Interviewer: What is the target, and what are we starting from?

Designer: The target is an MmcQ-like protein, and the sequence shown may be only one domain of it. The binder is a 64-residue minibinder whose two helices provide the contacts.

Interviewer: Here are both sequences.
Target: MDIEQVRDYCLQLPGVTEDAPYGPQMVVFRIEGKIFLHLPLEYADPRISIKLPPEEGQELRERYEAVSAAYHLNKRHWNDVLIENRFSEEQIKSWILESYRLVLNGLPKRLREKYSGA
Starting binder: SEEARKRLQKKMDEASDEAWAEIYKKYPNVEKLSSQGADDAAEKIMQRIFKKYYKQWLEEEANQ

Backbone model:
Amino acid sequence: MDIEQVRDYCLQLPGVTEDAPYGPQMVVFRIEGKIFLHLPLEYADPRISIKLPPEEGQELRERYEAVSAAYHLNKRHWNDVLIENRFSEEQIKSWILESYRLVLNGLPKRLREKYSGA
Amino acid sequence: SEEARKRLQKKMDEASDEAWAEIYKKYPNVEKLSSQGADDAAEKIMQRIFKKYYKQWLEEEANQ
Repeated sequence: MDIEQVRDYCLQLPGVTEDAPYGPQMVVFRIEGKIFLHLPLEYADPRISIKLPPEEGQELRERYEAVSAAYHLNKRHWNDVLIENRFSEEQIKSWILESYRLVLNGLPKRLREKYSGA
Repeated sequence: SEEARKRLQKKMDEASDEAWAEIYKKYPNVEKLSSQGADDAAEKIMQRIFKKYYKQWLEEEANQ
């Protein structure tokens, strides 16, 4: 999966916005203003940073060399995933969706209910 | 170029090191916050410092 496929998939998710709070070299994707994915645009080996439950993130990091604790973020919950030629498109989309849902489920109930079919 | 992208990645890693040092100084208990609380505490500090380092990288690349 490449950078443009990640961007396209994120923007298909309900309520998702894209912005560049850290400069033009990186974009983030948000649900109700909360970030669920970081996407560096200029790195030689493309990666994403996604939020997972700490235990799941630890298991993935032990299982896959292409998954590591996020370098730029809170390492307890954020994981870096190398996306080019390491995993199926289906697997990467599943992790993106999981990150989106984890952040969505942390919103106040009134906001969460706007996306109950998501 | 690939070398410029590698220099950018190194710059962003340096920005991250500085940002997290400042985050821990301002919020000593950040690791005890909820996941979203820790993210919220970090966001403005990260935004300021990452933008600072990106500007430095631009200036350095312009002088190449």
What does the site look like?

Designer: It mixes greasy, aromatic and positively charged patches. The target's Pro21, Tyr22, Pro24 and Met26 offer apolar and aromatic surface, and Tyr71, His72, Leu73 and Asn74 form a loop. Arg30, Lys34, Arg47 and Lys51 carry positive charge, while Glu42 and Tyr43 sit at another edge. The binder's first helix covers Glu42, Tyr43 and the Tyr71 loop; its second covers the charged strands and Tyr22. Structures and outcomes here are all computed from a structural model, so treat them as likely but unverified. The starting binder is the first reference.

Interviewer: What would you expect from a design carrying Gln36→Ala and Phe50→Leu, both on the second helix?

Designer: Expect roughly unchanged predicted binding, so the reference stays. Gln36 packs against target Lys34 and hydrogen-bonds to Lys51; Ala36 hardly reaches Lys34. Phe50 lies on Tyr22 and His72, and Leu50 keeps only Tyr22. Binder Asp13 and Asp39 gain salt bridges to Arg47 and Lys34, which may offset the losses, though the pair can't be separated.

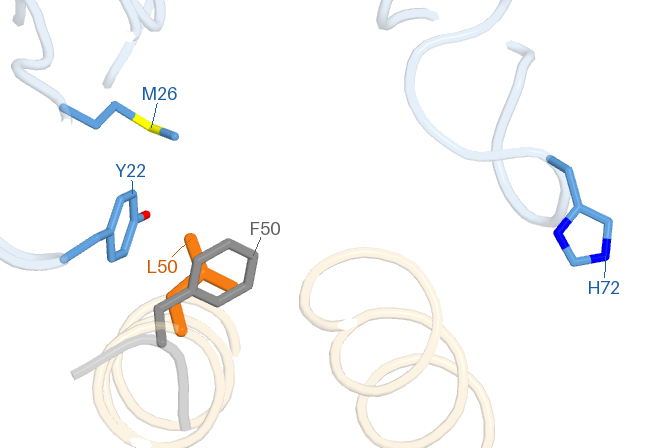
Phe50→Leu beside target residues Tyr22, Met26 and His72, with the old side chain gray, the new one orange and the target blue. Here and below, any dashes link polar atoms that lie close in one sampled model; a bond that most other predictions lack is treated as absent in the text.

Interviewer: Does Gln36→Trp alone reduce the binder's affinity for the target?

Designer: Yes, the model predicts a plain reduction, and the reference stands. Trp36 still packs on Lys34 but loses the hydrogen bond to Lys51. On the first helix, Met12 loses Tyr43 and Ser16 loses Tyr71. A likely reason is bulk: the large indole seems to fit poorly beside its neighbours.

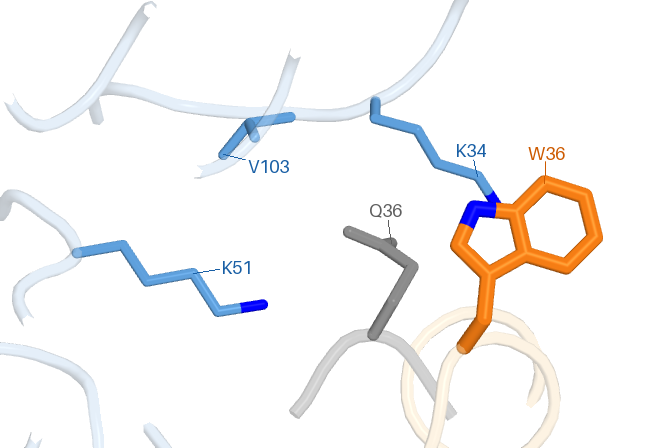
Gln36→Trp, with target residues Lys34, Lys51 and Val103.

Interviewer: Assume Asp17→Asn is introduced on the first helix. Is binding predicted to drop?

Designer: No, it's predicted to stay about level, and the reference is kept. Asp17 hydrogen-bonds to the target's Tyr71, while Asn17 makes only slight contact there. That hydrogen bond probably contributes little overall.

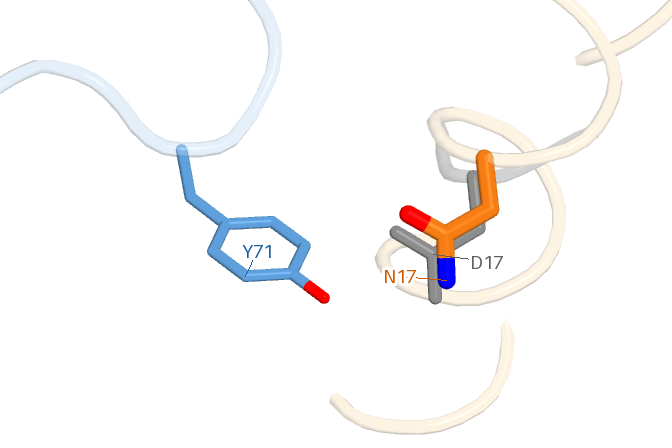
Asp17→Asn, with target residue Tyr71.

Interviewer: Does the Asp13→Asn design gain or lose affinity compared with the reference?

Designer: It gains predicted affinity and becomes the new reference. Asp13 packs on target Tyr71 and hydrogen-bonds to His72; Asn13 keeps the packing but gives up the hydrogen bond. The contacts alone don't explain a gain. One possible reason is that a neutral amide costs less to strip of water than a charged acid.

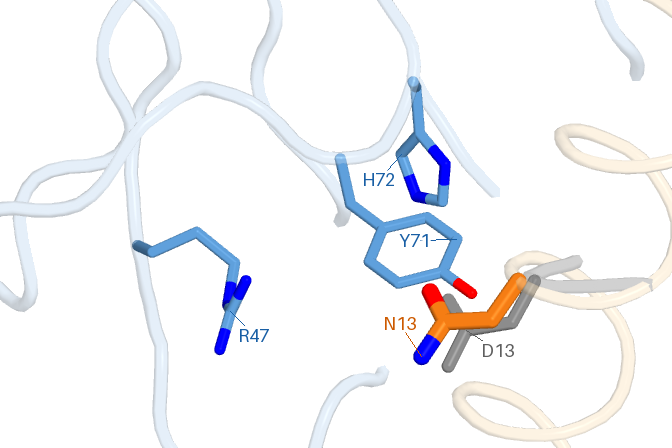
Asp13→Asn, with target residues Arg47, Tyr71 and His72.

Interviewer: What would you expect from Arg5→Lys together with Asp17→Leu, both on the first helix?

Designer: Expect roughly unchanged predicted binding; the reference remains. Lys5 covers the same Glu42, Tyr43 and Ala44 as Arg5, and keeps the positive charge. Asp17 loses its hydrogen bond and packing at Tyr71, with Leu17 only grazing that ring. The combination appears tolerated, but it doesn't reveal each change's share.

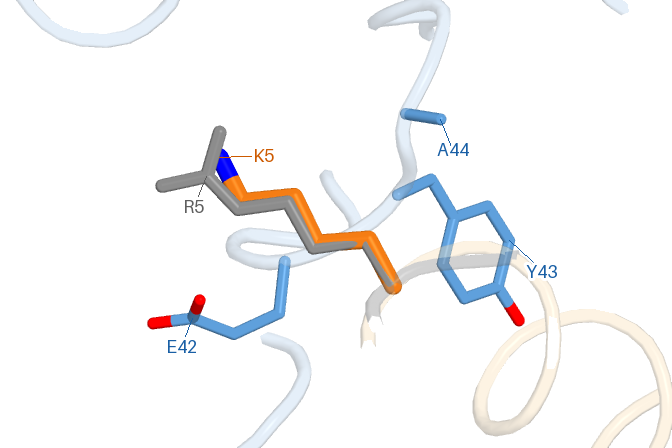
Arg5→Lys, with target residues Glu42, Tyr43 and Ala44.

Interviewer: Does Ala38→Ile, on the second helix, reduce affinity for the target?

Designer: No, it raises it, according to the prediction, and this design becomes the reference. Ala38 is too short to do more than graze target Asn74, whereas Ile38 packs against it. The extra buried apolar surface probably helps.

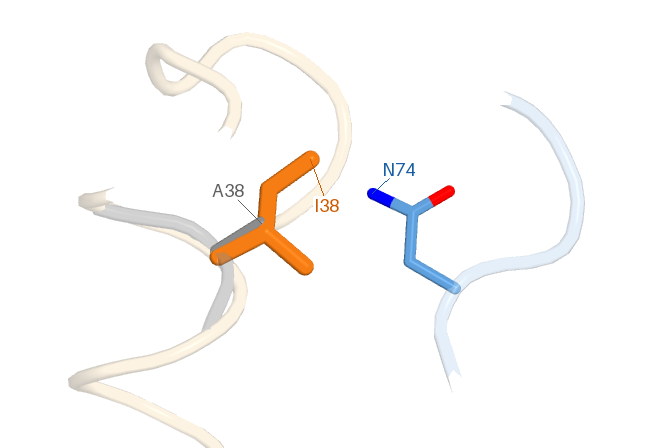
Ala38→Ile, with target residue Asn74.

Interviewer: Assume Leu8→Phe and Asp39→Glu are introduced together, one on each helix. Is binding predicted to drop?

Designer: Yes, predicted to drop by a large margin, so the reference is unchanged. Phe8 actually adds Gln25 to the Glu42 and Tyr43 contacts of Leu8. Glu39 keeps the salt bridge to Lys51 but loses Asp39's hydrogen bond and packing at Trp78. Ile38 also comes off Asn74. The longer acid may sit less well by Trp78, but neither change is isolated, so the blame stays open.

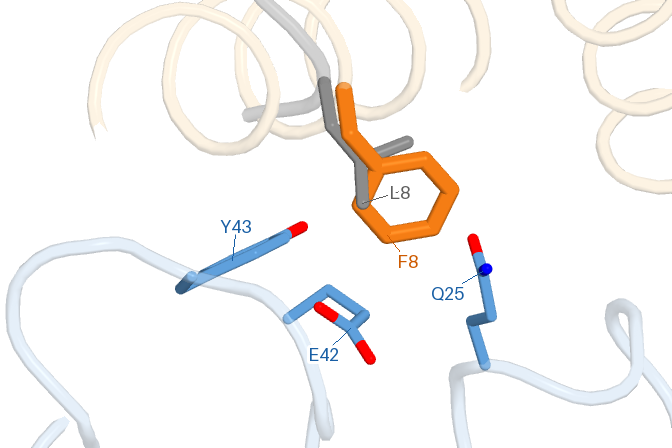
Leu8→Phe, with target residues Gln25, Glu42 and Tyr43.

Interviewer: Now take Asn13 back to the acid, Asn13→Asp, with Ile38 in place. Does that design gain or lose affinity?

Designer: It loses predicted affinity, and the reference keeps Asn13. Asp13 still packs on target Tyr71 and regains the hydrogen bond to His72, yet ranks worse. This agrees with the earlier result in the other direction, and again fits the idea that the charge costs more than the hydrogen bond returns.

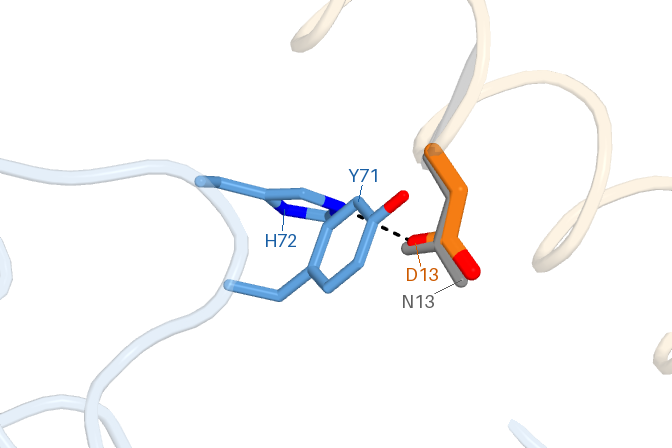
Asn13→Asp, with target residues Tyr71 and His72.

Interviewer: What would you expect from Arg5→Phe?

Designer: Expect about the same predicted binding, with no change of reference. Both side chains rest on the target's Glu42, Tyr43 and Ala44. Phe5 gives up the positive charge near Glu42 but offers an aromatic face to Tyr43, which may balance out.

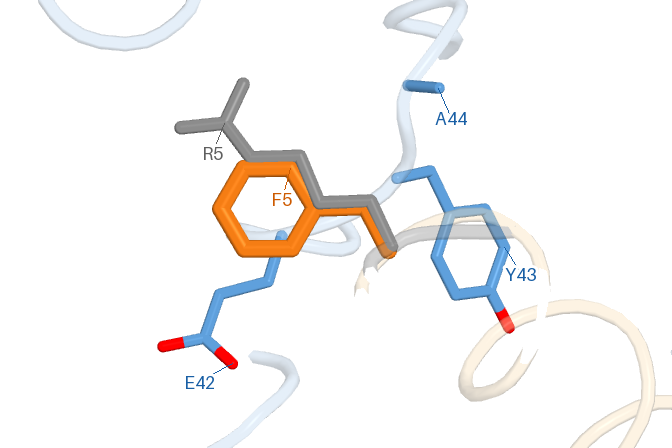
Arg5→Phe, with target residues Glu42, Tyr43 and Ala44.

Interviewer: Does Glu43→Pro, within the second helix, reduce affinity?

Designer: Yes, it reduces it greatly in the model, and the reference holds. Glu43 makes a salt bridge with target Arg30; Pro43 only brushes Tyr22. Nearby Gln47 also loses its hydrogen bond to the backbone of Pro21. Proline disfavors the middle of a helix, so a disturbed helix is the likely cause, on top of the lost charge pair.

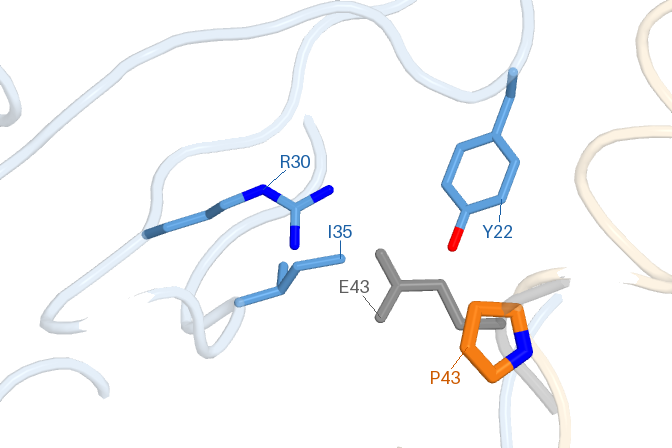
Glu43→Pro, with target residues Tyr22, Arg30 and Ile35.

Interviewer: Assume Arg5→Lys and Phe50→Tyr are introduced together. Is binding predicted to drop?

Designer: Yes, predicted to drop, and the reference stays. Lys5 holds the same three target residues as Arg5. Phe50 packs on Tyr22, Met26 and His72; Tyr50 loses Met26 and gains a hydrogen bond to His72. The contact loss is at position 50, but this pair alone can't assign the cause.

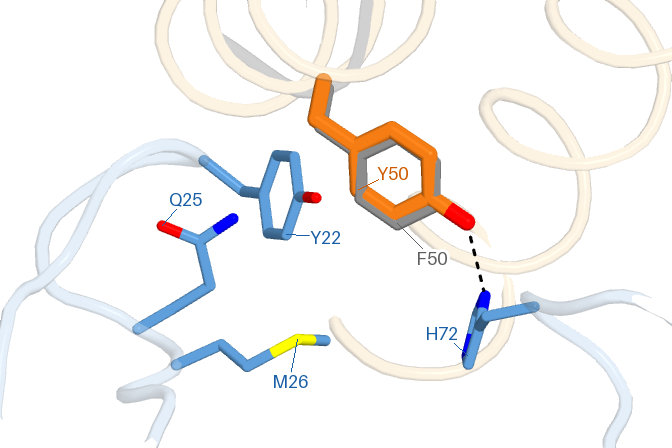
Phe50→Tyr, made alongside Arg5→Lys, with target residues Tyr22, Gln25, Met26 and His72.

Interviewer: Does the Met46→Trp design, changed on the second helix, gain or lose affinity against the reference?

Designer: It loses a great deal of predicted affinity, so Met46 is retained. Met46 packs on target Tyr22, and Trp46 touches both Tyr22 and Leu73. More contact doesn't help here, perhaps because the rigid, bulky ring is hard to accommodate where a flexible methionine fits.

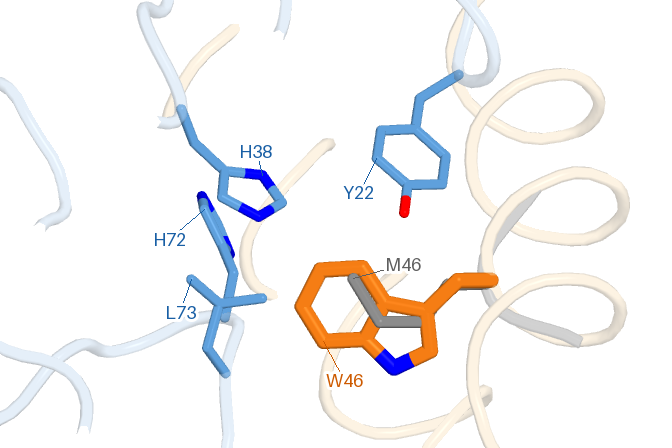
Met46→Trp, with target residues Tyr22, His38, His72 and Leu73.

Interviewer: What would you expect from Phe50→Tyr by itself?

Designer: Expect weaker binding, likely; the reference keeps Phe50. As in the pair, Tyr50 swaps the Met26 contact for a hydrogen bond to His72. So this change is enough to lower the prediction without Lys5. The added hydroxyl probably suits the greasy surroundings poorly.

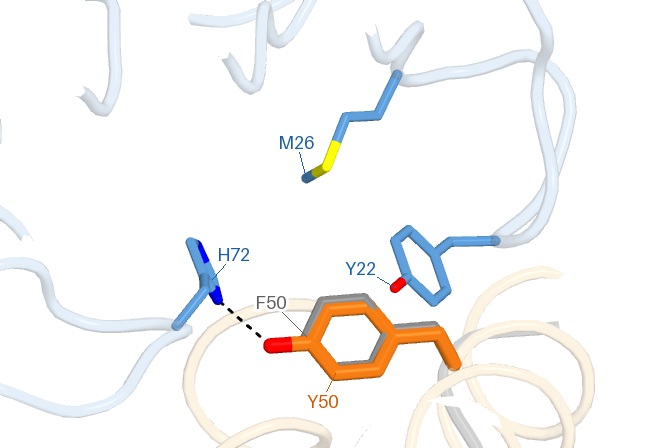
Phe50→Tyr on its own, with target residues Tyr22, Met26 and His72.

Interviewer: Does the pair Ala4→Lys and Trp57→Phe, one on each helix, reduce affinity?

Designer: No, it raises it, by prediction, and the design becomes the reference. Neither position has a steady target contact before or after, so the interface doesn't explain the gain. An effect on the binder itself is possible, but the two changes aren't separated.

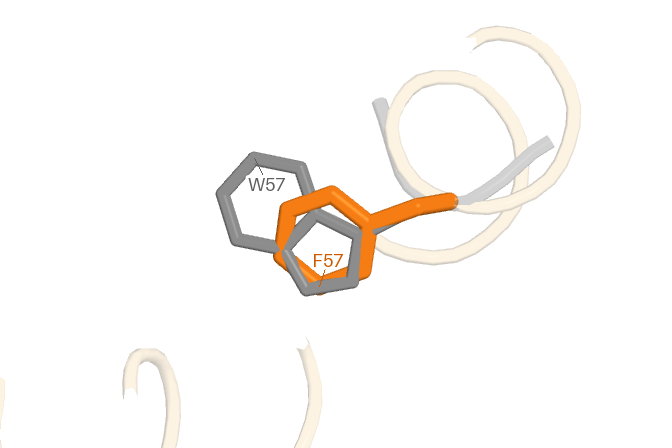
Trp57→Phe, where no target residue is close enough to be drawn.

Interviewer: Assume Glu2→Asp and Glu43→Ile are introduced together. Is binding predicted to drop?

Designer: No, it's predicted to stay about level, and the reference is kept. Asp2, like Glu2, just reaches target Ala44. Ile43 gives up the salt bridge with Arg30 and packs on Tyr22 instead. That apolar contact may compensate, and the result suggests that losing the salt bridge isn't what makes proline so costly.

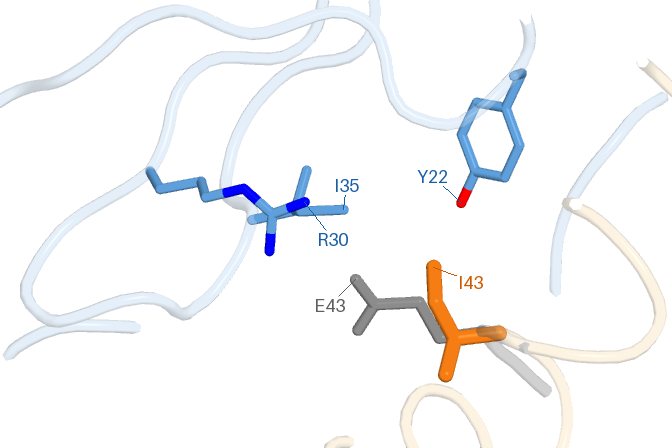
Glu43→Ile, with target residues Tyr22, Arg30 and Ile35.

Interviewer: Does Glu2→Lys, near the start of the first helix, gain or lose affinity?

Designer: Neither; predicted affinity is conserved, and so is the reference. Both side chains lie at the fringe of target Ala44. Lys6 loses its packing there, with little apparent cost. The charge reversal probably matters little so far out.

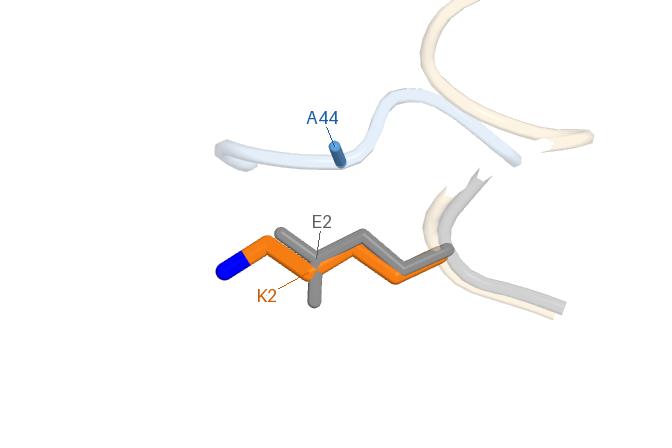
Glu2→Lys, with target residue Ala44.

Interviewer: What would you expect from Asp40→Tyr on the second helix?

Designer: Expect roughly unchanged predicted binding, leaving the reference alone. Asp40 forms a salt bridge with target Lys34, and Tyr40 makes no steady contact. The hydrogen bond to Lys51 passes from Gln36 to Ser35. The salt bridge is probably worth little here, perhaps because it is exposed to water.

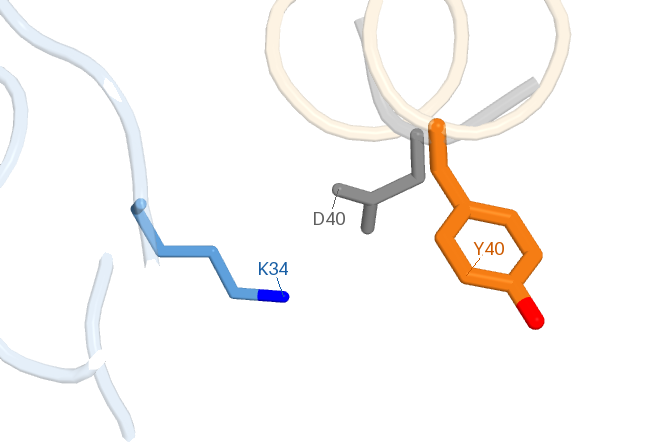
Asp40→Tyr, with target residue Lys34.

Interviewer: And does Leu8→Met reduce affinity?

Designer: No, it leaves it about as is in the prediction, and the reference stands. Met8 covers the same Gln25, Glu42 and Tyr43 as Leu8, as expected for two flexible, apolar side chains of similar size. Lys6 loses Ala44 again.

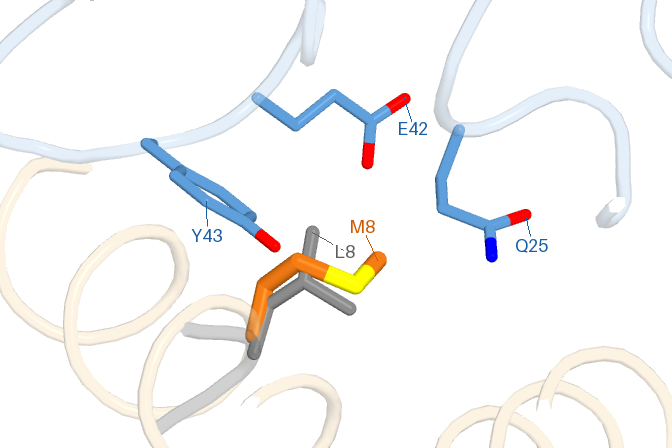
Leu8→Met, with target residues Gln25, Glu42 and Tyr43.

Interviewer: So which design finishes as the best?

Designer: The one with Ala4→Lys, Asp13→Asn, Ala38→Ile and Trp57→Phe. It is predicted to bind far better than the starting binder, and the model is confident of its interface.
Final binder: SEEKRKRLQKKMNEASDEAWAEIYKKYPNVEKLSSQGIDDAAEKIMQRIFKKYYKQFLEEEANQ

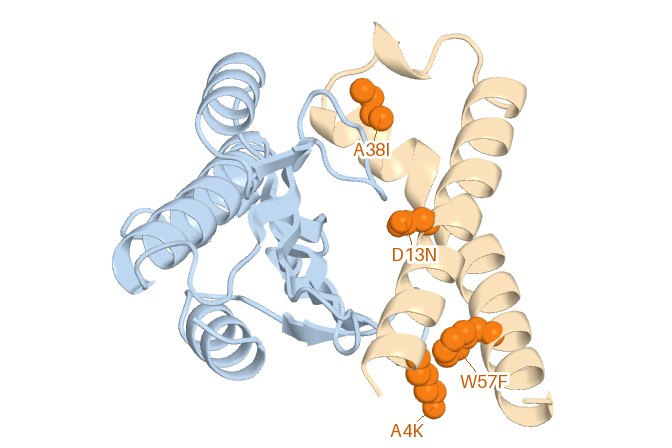
The whole final complex, with the target pale blue, the binder pale orange and the side chains that differ from the start as orange spheres.

Interviewer: What does this target want from a binder?

Designer: The predictions favor an apolar, well-fitted core on the second helix. Position 50 wants a purely apolar side chain: Phe is best supported, Tyr is disfavored, and Leu passes only alongside Gln36→Ala. Position 46 suits flexible Met over Trp, and position 38 favors Ile over Ala, against target Asn74.

On the first helix, position 13 favors neutral Asn over Asp beside Tyr71, a result seen in both directions. Position 8 accepts Leu or Met over Glu42 and Tyr43; Phe there is in doubt, since it came with Asp39→Glu. Keeping Asp39, which meets Lys51 and Trp78, is the cautious choice for the same reason.

Interviewer: Where is there freedom, and what should be avoided?

Designer: Positions 2, 5, 17 and 40 look tolerant, so their polar contacts seem to be worth little individually. Position 43 may accept Ile in place of Glu, though that was seen only with Glu2→Asp. Avoid proline inside the second helix, and avoid Trp at 36 or 46. Don't judge a change by its contact count: an added hydrogen bond or a larger ring can still come with a weaker prediction. And Ala4→Lys with Trp57→Phe is best kept as a pair, because it's unknown which one helps.